# Editing a minibinder against a grass BTB domain

An aromatic phenylalanine sits on a target helix, beside a leucine-rich stretch of surface edged with tyrosines and basic residues. The target is a BTB domain-containing protein from the grass family, Poaceae, possibly just one domain of it. The binder is a helical protein of 64 residues. All structures and outcomes here are computational predictions, and none is measured.

Target sequence: MKEGKEDMKPEVFKALLRFAYTGLLPETRKDQDVTCQHLLVAADRYGMRRLKLICEEKLCECINVGSAAIVLALAEQHRCEGLKKACFDFLAAPANLRAVVATEGFQHLSRSCPSLMAEVITMSLGIS

Starting binder: METEKERIKRERREELKIAAKIGVKLLKNGISPKKLYEMAEEAVKEYGEEISPEEFLKEVEENA

Modelled complex:
């Protein structure tokens, strides 16, 4: 496992460069969800507001059991209010919440972001 | 008075400048200039004629 290099992966850079040339991101699928997560981080870091908003919108569309905890953490870290709400809407379904709490991403989130855990618990008690 | 098409071109050039700054970080982390050129080539195939891979590399060098 590689140690310590926190640089952008070539595939993420290719997508960013394509966006800069075309104004478009490819259609999001399973592997593209991870690329879009990395693009969100890069867009926020480098001040690419239009790309950040597009990534937020695409991630809202692709929330699933495997990604929900990771995307929620990203939304909190990068102040993506709409994306955070979309994650909570996904988790509001009991079957989704039950599946997500079993993921490694959720277990990591519970240790790193206690305030998000309090929000998840509050939601699970019926926030509608 | 700037047209919609002219504004879009200007915004994309600004975004390419940001991409060039990121390209500098990739070079520092070991990607070769040849590989960086190849990535720009792939992106241009979808975009057409606006900015060549050579122009992109010049932006990278200016931000190095």
């Amino acid at each position: 496992m590689k140690e310590g290099k926190e640089d952008m992966k070539p595939e993420v850079f290719k997508a960013l460069l394509r966006f800069a040339y075309t104004g478009l991101l490819p259609e999001t699928r399973k592997d593209q969800d991870v690329t879009c997560q990395h693009l969100l981080v890069a867009a926020d870091r480098y001040g690419m507001r239009r790309l950040k908003l597009i990534c937020e919108e695409k991630l809202c569309e692709c929330i699933n059991v495997g990604s929900a905890a990771i995307v929620l953490a990203l939304a909190e870290q990068h102040r993506c209010e709409g994306l955070k709400k979309a994650c909570f809407d996904f988790l509001a379904a009991p079957a989704n919440l039950r599946a997500v709490v079993a993921t490694e991403g959720f277990q990591h989130l519970s240790r790193s972001c206690p305030s998000l855990m309090a929000e998840v618990i509050t939601m699970s008690l019926g926030i509608s | 008075m700037e047209t919609e098409k002219e504004r879009i071109k200007r915004e994309r050039r600004e975004e390419l400048k940001i991409a060039a700054k990121i390209g500098v970080k990739l070079l520092k982390n070991g990607i070769s200039p040849k590989k960086l050129y190849e990535m720009a080539e792939e992106a241009v195939k979808e975009y057409g004629e606006e900015i060549s891979p050579e122009e992109f590399l010049k932006e990278v060098e200016e931000n190095a």

That phenylalanine is the target's Phe13. The binder's first two helices cover the site, while a loop and the third helix also reach it. Every edit is to the binder, and each variant is compared with the baseline, the best design so far.

## Ile18Leu + Phe56Ser

Ile18 in helix 1 rests on target Met48, and Phe56 in helix 3 lies against target Phe13 and Leu17. The pair underperforms in silico and is dropped. No reliable pose emerges. Trading an aromatic ring for a small polar group may leave hydrophobic surface uncovered, though the leucine could also contribute.

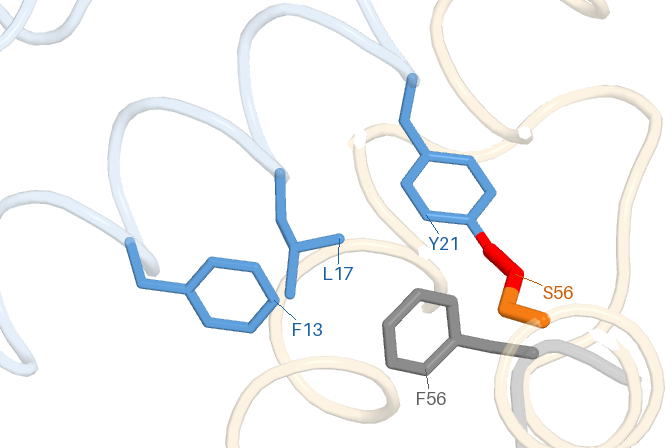
Phe56Ser near target Phe13, Leu17 and Tyr21, with the old side chain gray, the new one orange and target residues blue. In every panel, a dashed line is a polar contact in that particular model; the description keeps to bonds found in a majority of the models.

## Ile18Thr + Ala19Glu

Beside Ile18 and its contact with target Met48, the binder's Ala19 grazes target Phe13, Leu16 and Leu17. The modelled interaction gets weaker, and the baseline stands. The binder's placement is uncertain, but both edits bring polar groups to a greasy surface, where burying a carboxylate would be especially costly.

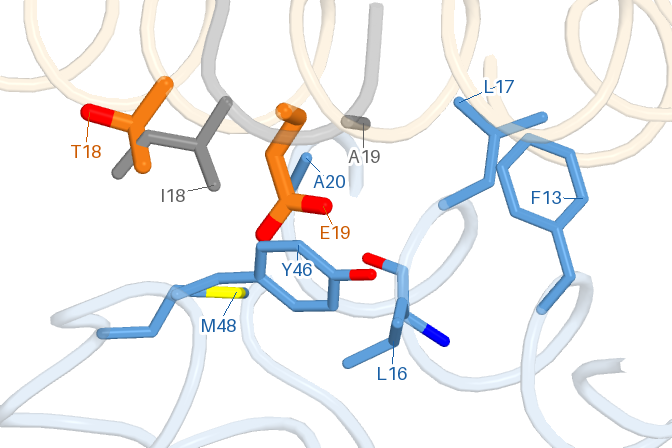
Ile18Thr and Ala19Glu with target Phe13, Leu16, Leu17 and Met48.

## Met39Phe

Met39 in helix 2 packs against target Pro10, Phe13 and Lys14. The variant outperforms in silico and becomes the baseline. Phenylalanine meets the same partners, so the contacts do not explain the gain. A rigid ring may suit this patch in the present sequence.

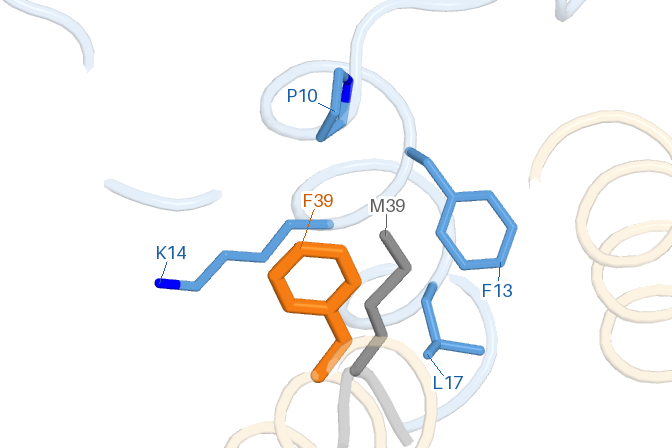
Met39Phe beside target Pro10, Phe13 and Lys14.

## Glu42Arg + Ile51Tyr

Glu42 in helix 2 forms a salt bridge with target Lys14, while the backbone of loop residue Ile51 hydrogen-bonds to target Tyr21. The predicted effect is negative, so neither edit stays. Without a dependable pose, repulsion between arginine and lysine is only a plausible cause, as is crowding by the new tyrosine.

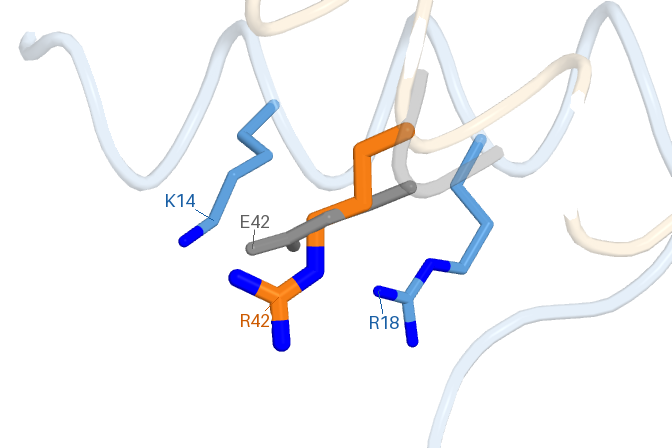
Glu42Arg near target Lys14 and Arg18.

## Ile18Val + Pro53Phe

In this baseline, Ile18 touches target Tyr46 and Met48, and Pro53 in helix 3 brushes target Tyr21. The variant is predicted to bind much more weakly and is discarded. Its position on the target is unresolved. Valine may give up packing, and replacing proline with a bulky ring may disturb helix 3.

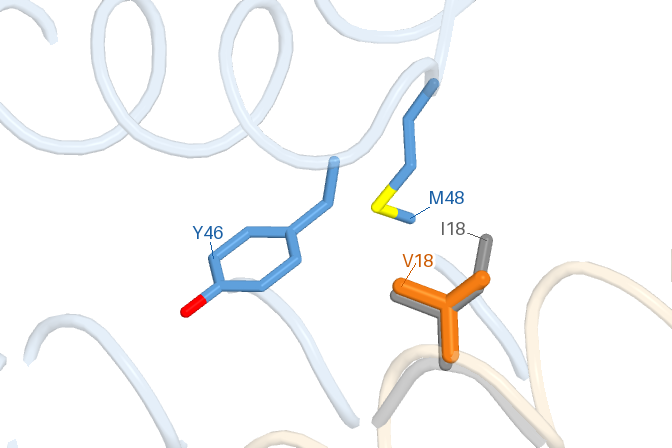
Ile18Val beside target Tyr46 and Met48.

## Arg12Tyr + Glu46Arg

Arg12 in helix 1 lies on target Thr22 and hydrogen-bonds to the backbone of target Tyr21 and Thr22, close to the like-charged target Arg50. Glu46 in helix 2 pairs with target Arg18. The modelled interaction weakens, leaving the baseline unchanged. No trustworthy geometry results, but the edits probably sacrifice backbone hydrogen bonds and turn a salt bridge into repulsion.

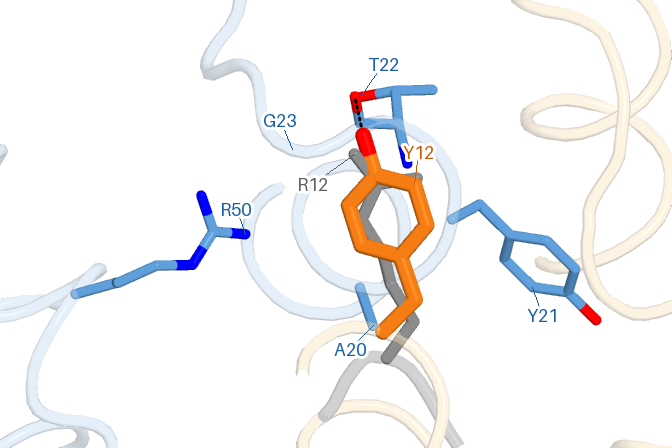
Arg12Tyr near target Tyr21, Thr22 and Arg50.

## Leu26Thr + Ala40Val

Leu26 in helix 1 covers target Met8 and Phe13, and Ala40 in helix 2 sits against target Tyr21. This combination underperforms in silico and is set aside. The prediction settles on no clear arrangement. Threonine offers less hydrophobic surface, valine needs more room, and both β-branched residues are less suited to helices than those they replace.

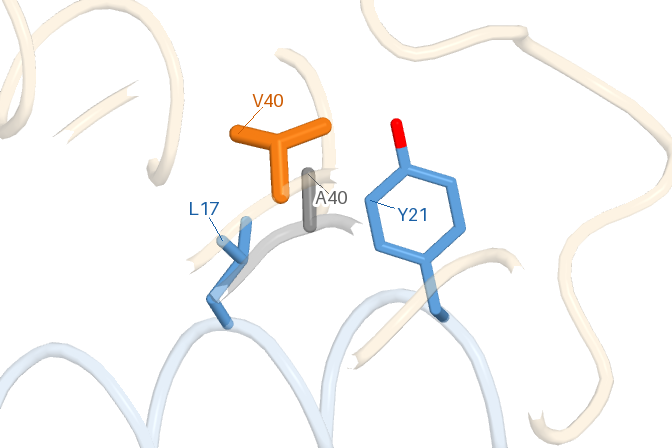
Ala40Val beside target Leu17 and Tyr21.

## Ala19Phe + Ile51Leu

Ala19 lightly contacts target Phe13, Leu16 and Leu17, and Ile51 makes its backbone hydrogen bond to target Tyr21. The predicted effect is strongly negative, and both edits are dropped. The pose is doubtful. Position 19 may lack room for a larger side chain, which would also fit the glutamate variant, though neither substitution is tested alone.

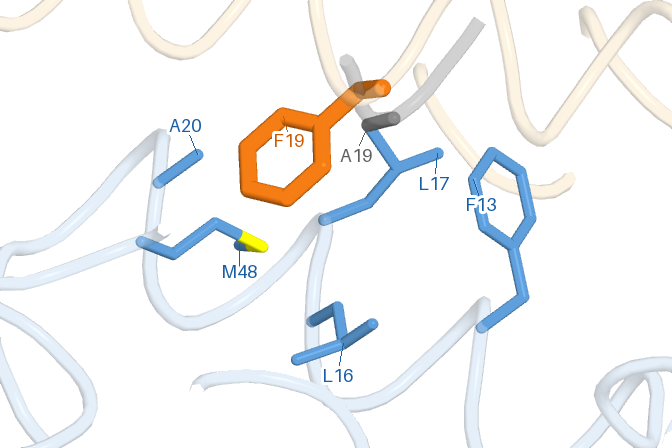
Ala19Phe among target Phe13, Leu16 and Leu17.

## Lys25Arg

Lys25 in helix 1 hydrogen-bonds to target Tyr46. The modelled interaction is essentially unchanged, so lysine stays. Arginine keeps that bond and adds a salt bridge to target Glu6, but also approaches the positive target Arg45. Attraction and repulsion may cancel. Elsewhere, the binder's Arg12 is no longer close to target Arg50.

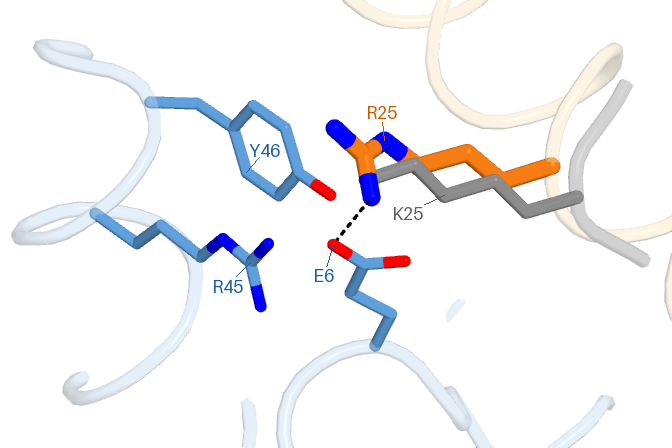
Lys25Arg with target Glu6, Arg45 and Tyr46.

## Leu26Trp + Glu46Lys

Leu26 packs against target Met8 and Phe13, while Glu46 makes its salt bridge with target Arg18. Binding is predicted to be weaker, and the baseline holds. No convincing complex is obtained. Tryptophan may be too large, and lysine, like arginine earlier, puts a positive charge opposite another.

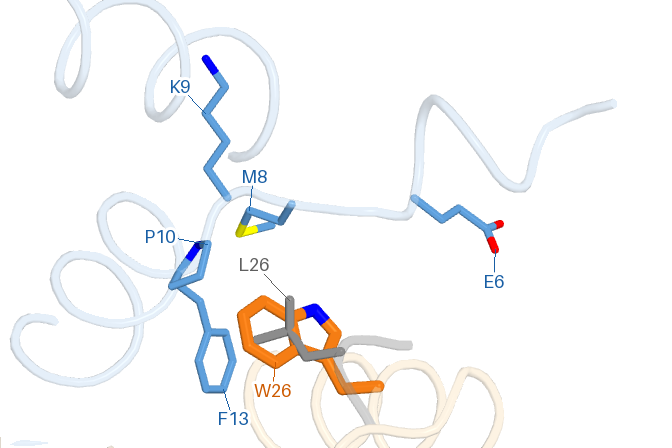
Leu26Trp near target Met8, Pro10 and Phe13.

## Glu15Asp + Ile31Met

Glu15 in helix 1 touches target Ala20 and Met48 and forms a salt bridge with target Arg50. Loop residue Ile31 just reaches target Pro10. The modelled interaction gets stronger, and both edits enter the baseline. Aspartate keeps the same partners, methionine now packs against target Pro10, and the binder's Arg12 loses its proximity to target Arg50. Better packing or reduced repulsion could help, but neither edit can be credited separately.

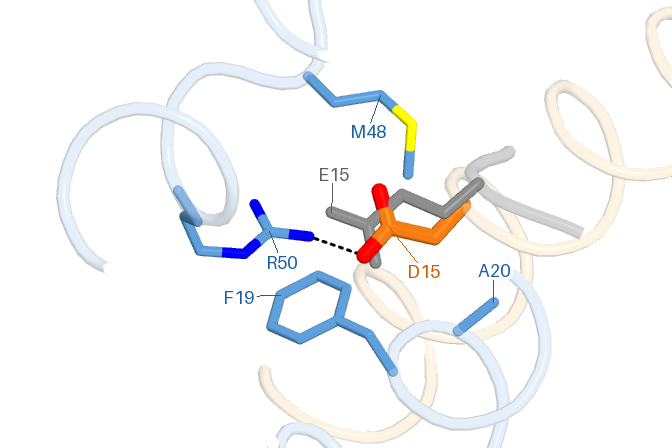
Glu15Asp with target Ala20, Met48 and Arg50.

## Gly23Asn

Gly23 in helix 1 makes only glancing contact with target Phe13. The variant is predicted to bind far more weakly and is rejected. It has no well-defined pose. Asparagine's polar amide is probably too bulky, or too hard to bury, so close to the aromatic ring.

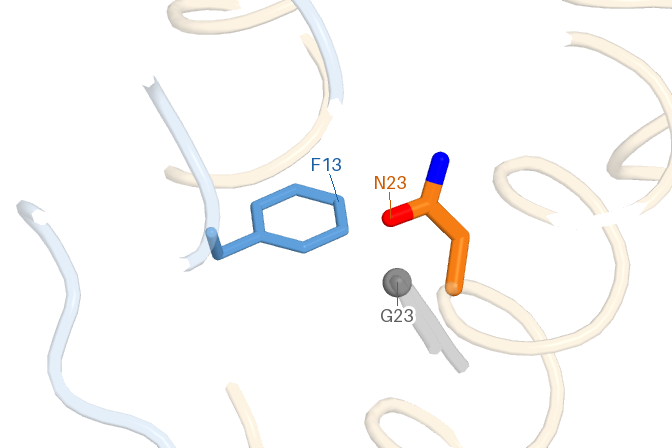
Gly23Asn beside target Phe13.

## Glu11Asp

Glu11 in helix 1 lies along target Arg50 and forms a salt bridge with it. The predicted effect is neutral, and glutamate remains. The shorter aspartate loses the bridge and hardly reaches the arginine. That pairing seems dispensable, perhaps because the binder's Asp15 engages the same residue.

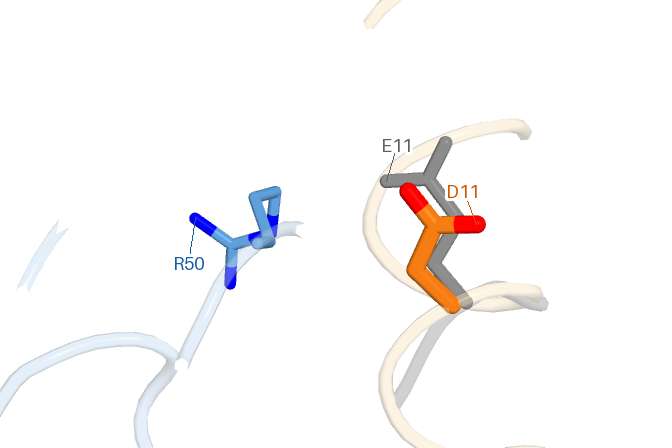
Glu11Asp near target Arg50.

## Arg12Ala

Arg12 rests on target Thr22 and hydrogen-bonds to its backbone. The edit underperforms in silico and is not kept. Alanine loses both interactions and only skims target Ala20. The binder's Tyr47 gains packing against target Arg18, apparently too little to compensate. This single edit suggests that arginine's reach and hydrogen bonding matter here.

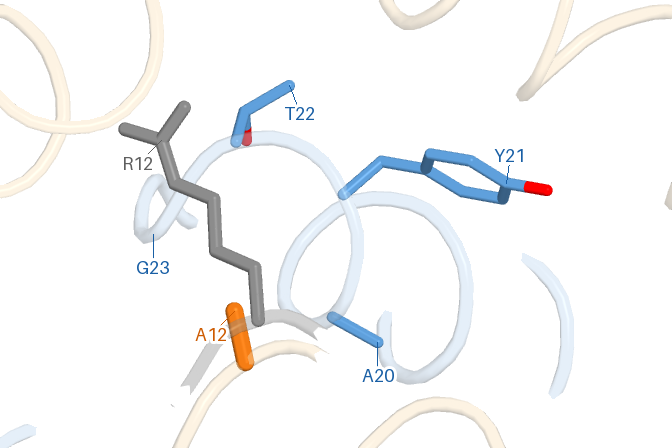
Arg12Ala with target Ala20, Tyr21 and Thr22.

## Phe39Met

Phe39 contacts target Pro10, Phe13 and Lys14, and this edit restores the starting residue. The variant performs about the same in silico, so phenylalanine is retained. Methionine covers the same patch, while the binder's Tyr47 gains packing and a hydrogen bond with target Arg18. Phenylalanine's earlier advantage may therefore depend on the surrounding sequence.

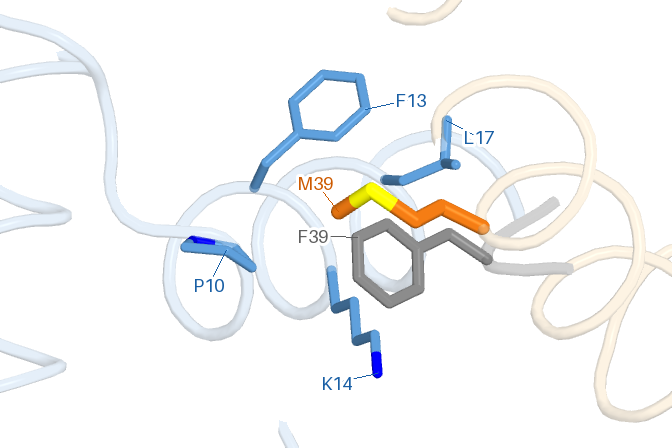
Phe39Met beside target Pro10, Phe13 and Lys14.

## Leu16Val + Ile51Pro

The binder's Leu16, in helix 1, packs against target Ala20 and Tyr21, and Ile51 bonds to that tyrosine through its backbone. The variant is predicted to bind more tightly and becomes the baseline. Valine keeps leucine's partners, while proline preserves the hydrogen bond and adds packing against target Tyr21. Proline may also steady the loop in a way tyrosine and leucine cannot, though every edit at position 51 comes with another.

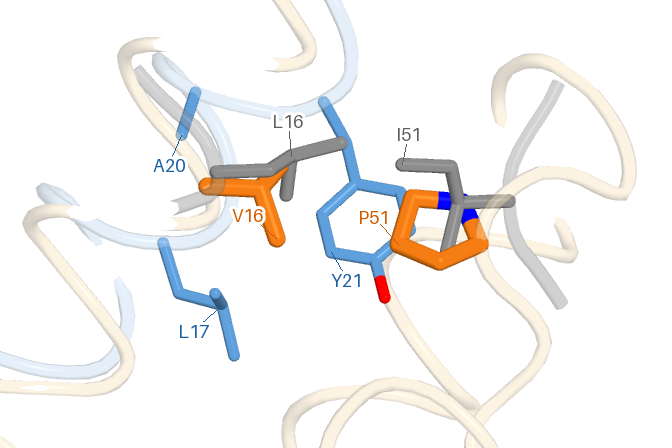
Leu16Val and Ile51Pro with target Leu17, Ala20 and Tyr21.

## Leu36Ala + Phe56Leu

Leu36 in helix 2 contacts target Phe13, and Phe56 contacts target Leu17. The modelled interaction gets much weaker, and the pair is discarded. The binder cannot be placed with confidence. Shrinking both side chains probably leaves gaps at the interface or in the binder's own core.

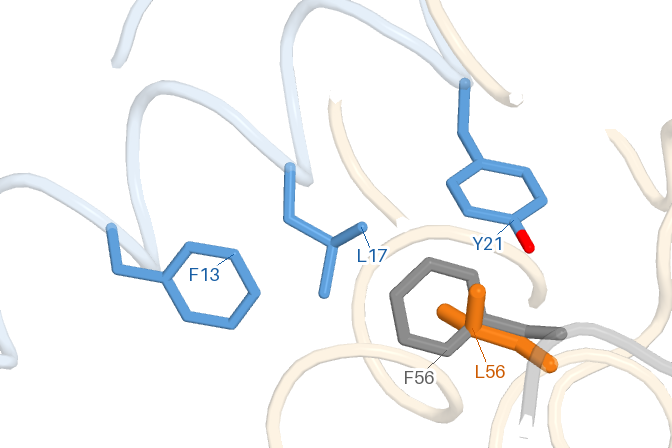
Phe56Leu near target Phe13, Leu17 and Tyr21.

## Gly23Ala

Gly23 sits at the very edge of contact with target Phe13. The predicted effect is positive, and the edit is carried forward. Alanine's methyl group now packs against that residue. It probably fills a small nonpolar space that cannot accommodate asparagine, and alanine also favors a helix more than glycine does.

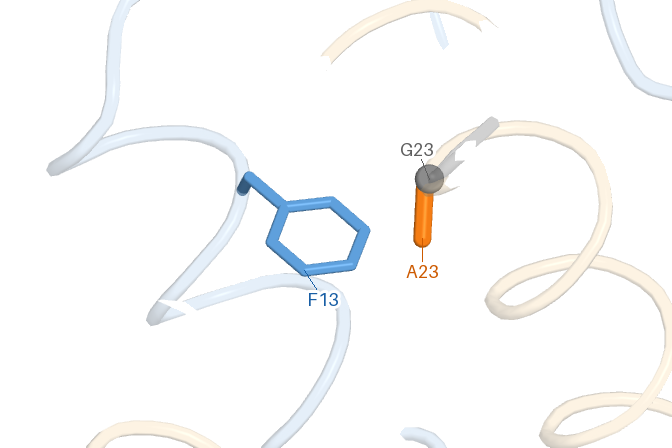
Gly23Ala beside target Phe13.

## What this target wants

The best design overall carries Glu15Asp + Leu16Val + Gly23Ala + Ile31Met + Met39Phe + Ile51Pro. It far outperforms the starting binder in silico, and its interface is predicted with confidence.

Final binder: METEKERIKRERREDVKIAAKIAVKLLKNGMSPKKLYEFAEEAVKEYGEEPSPEEFLKEVEENA

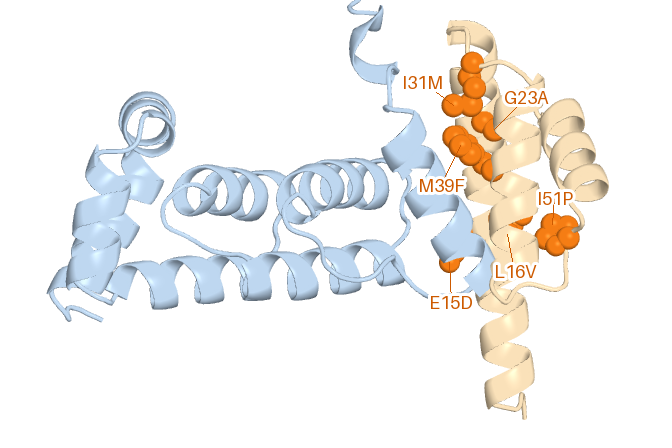
The final complex, with the target pale blue, the binder pale orange and side chains that differ from the start as orange spheres.

The predictions favor closely fitted hydrophobic packing around target Phe13, supplied by the binder's Ile22, Ala23, Leu26, Leu36 and Phe39. Position 23 gives the clearest lesson, preferring alanine to glycine and strongly disfavoring asparagine. Position 39 accepts phenylalanine or methionine. Nearby, binder Met31 covers target Pro10, Phe56 covers target Leu17, and Ile18 covers target Met48.

Around target Tyr21, the favored design uses compact nonpolar side chains, the binder's Val16, Ala43, Val44 and Pro51, with a backbone hydrogen bond from the last. Binder Arg12 is worth keeping for its bond to the backbone of target Thr22.

At the basic rim, the predictions favor acids: binder Asp15 facing target Arg50, Glu42 facing target Lys14, and Glu46 facing target Arg18. Binder positions 11 and 25 tolerate conservative swaps.

Changes to avoid include reversing the charge at binder positions 42 or 46, enlarging Ala19, and shrinking Leu36 or Phe56. These cautions are less certain, since they all come from paired edits without reliable poses.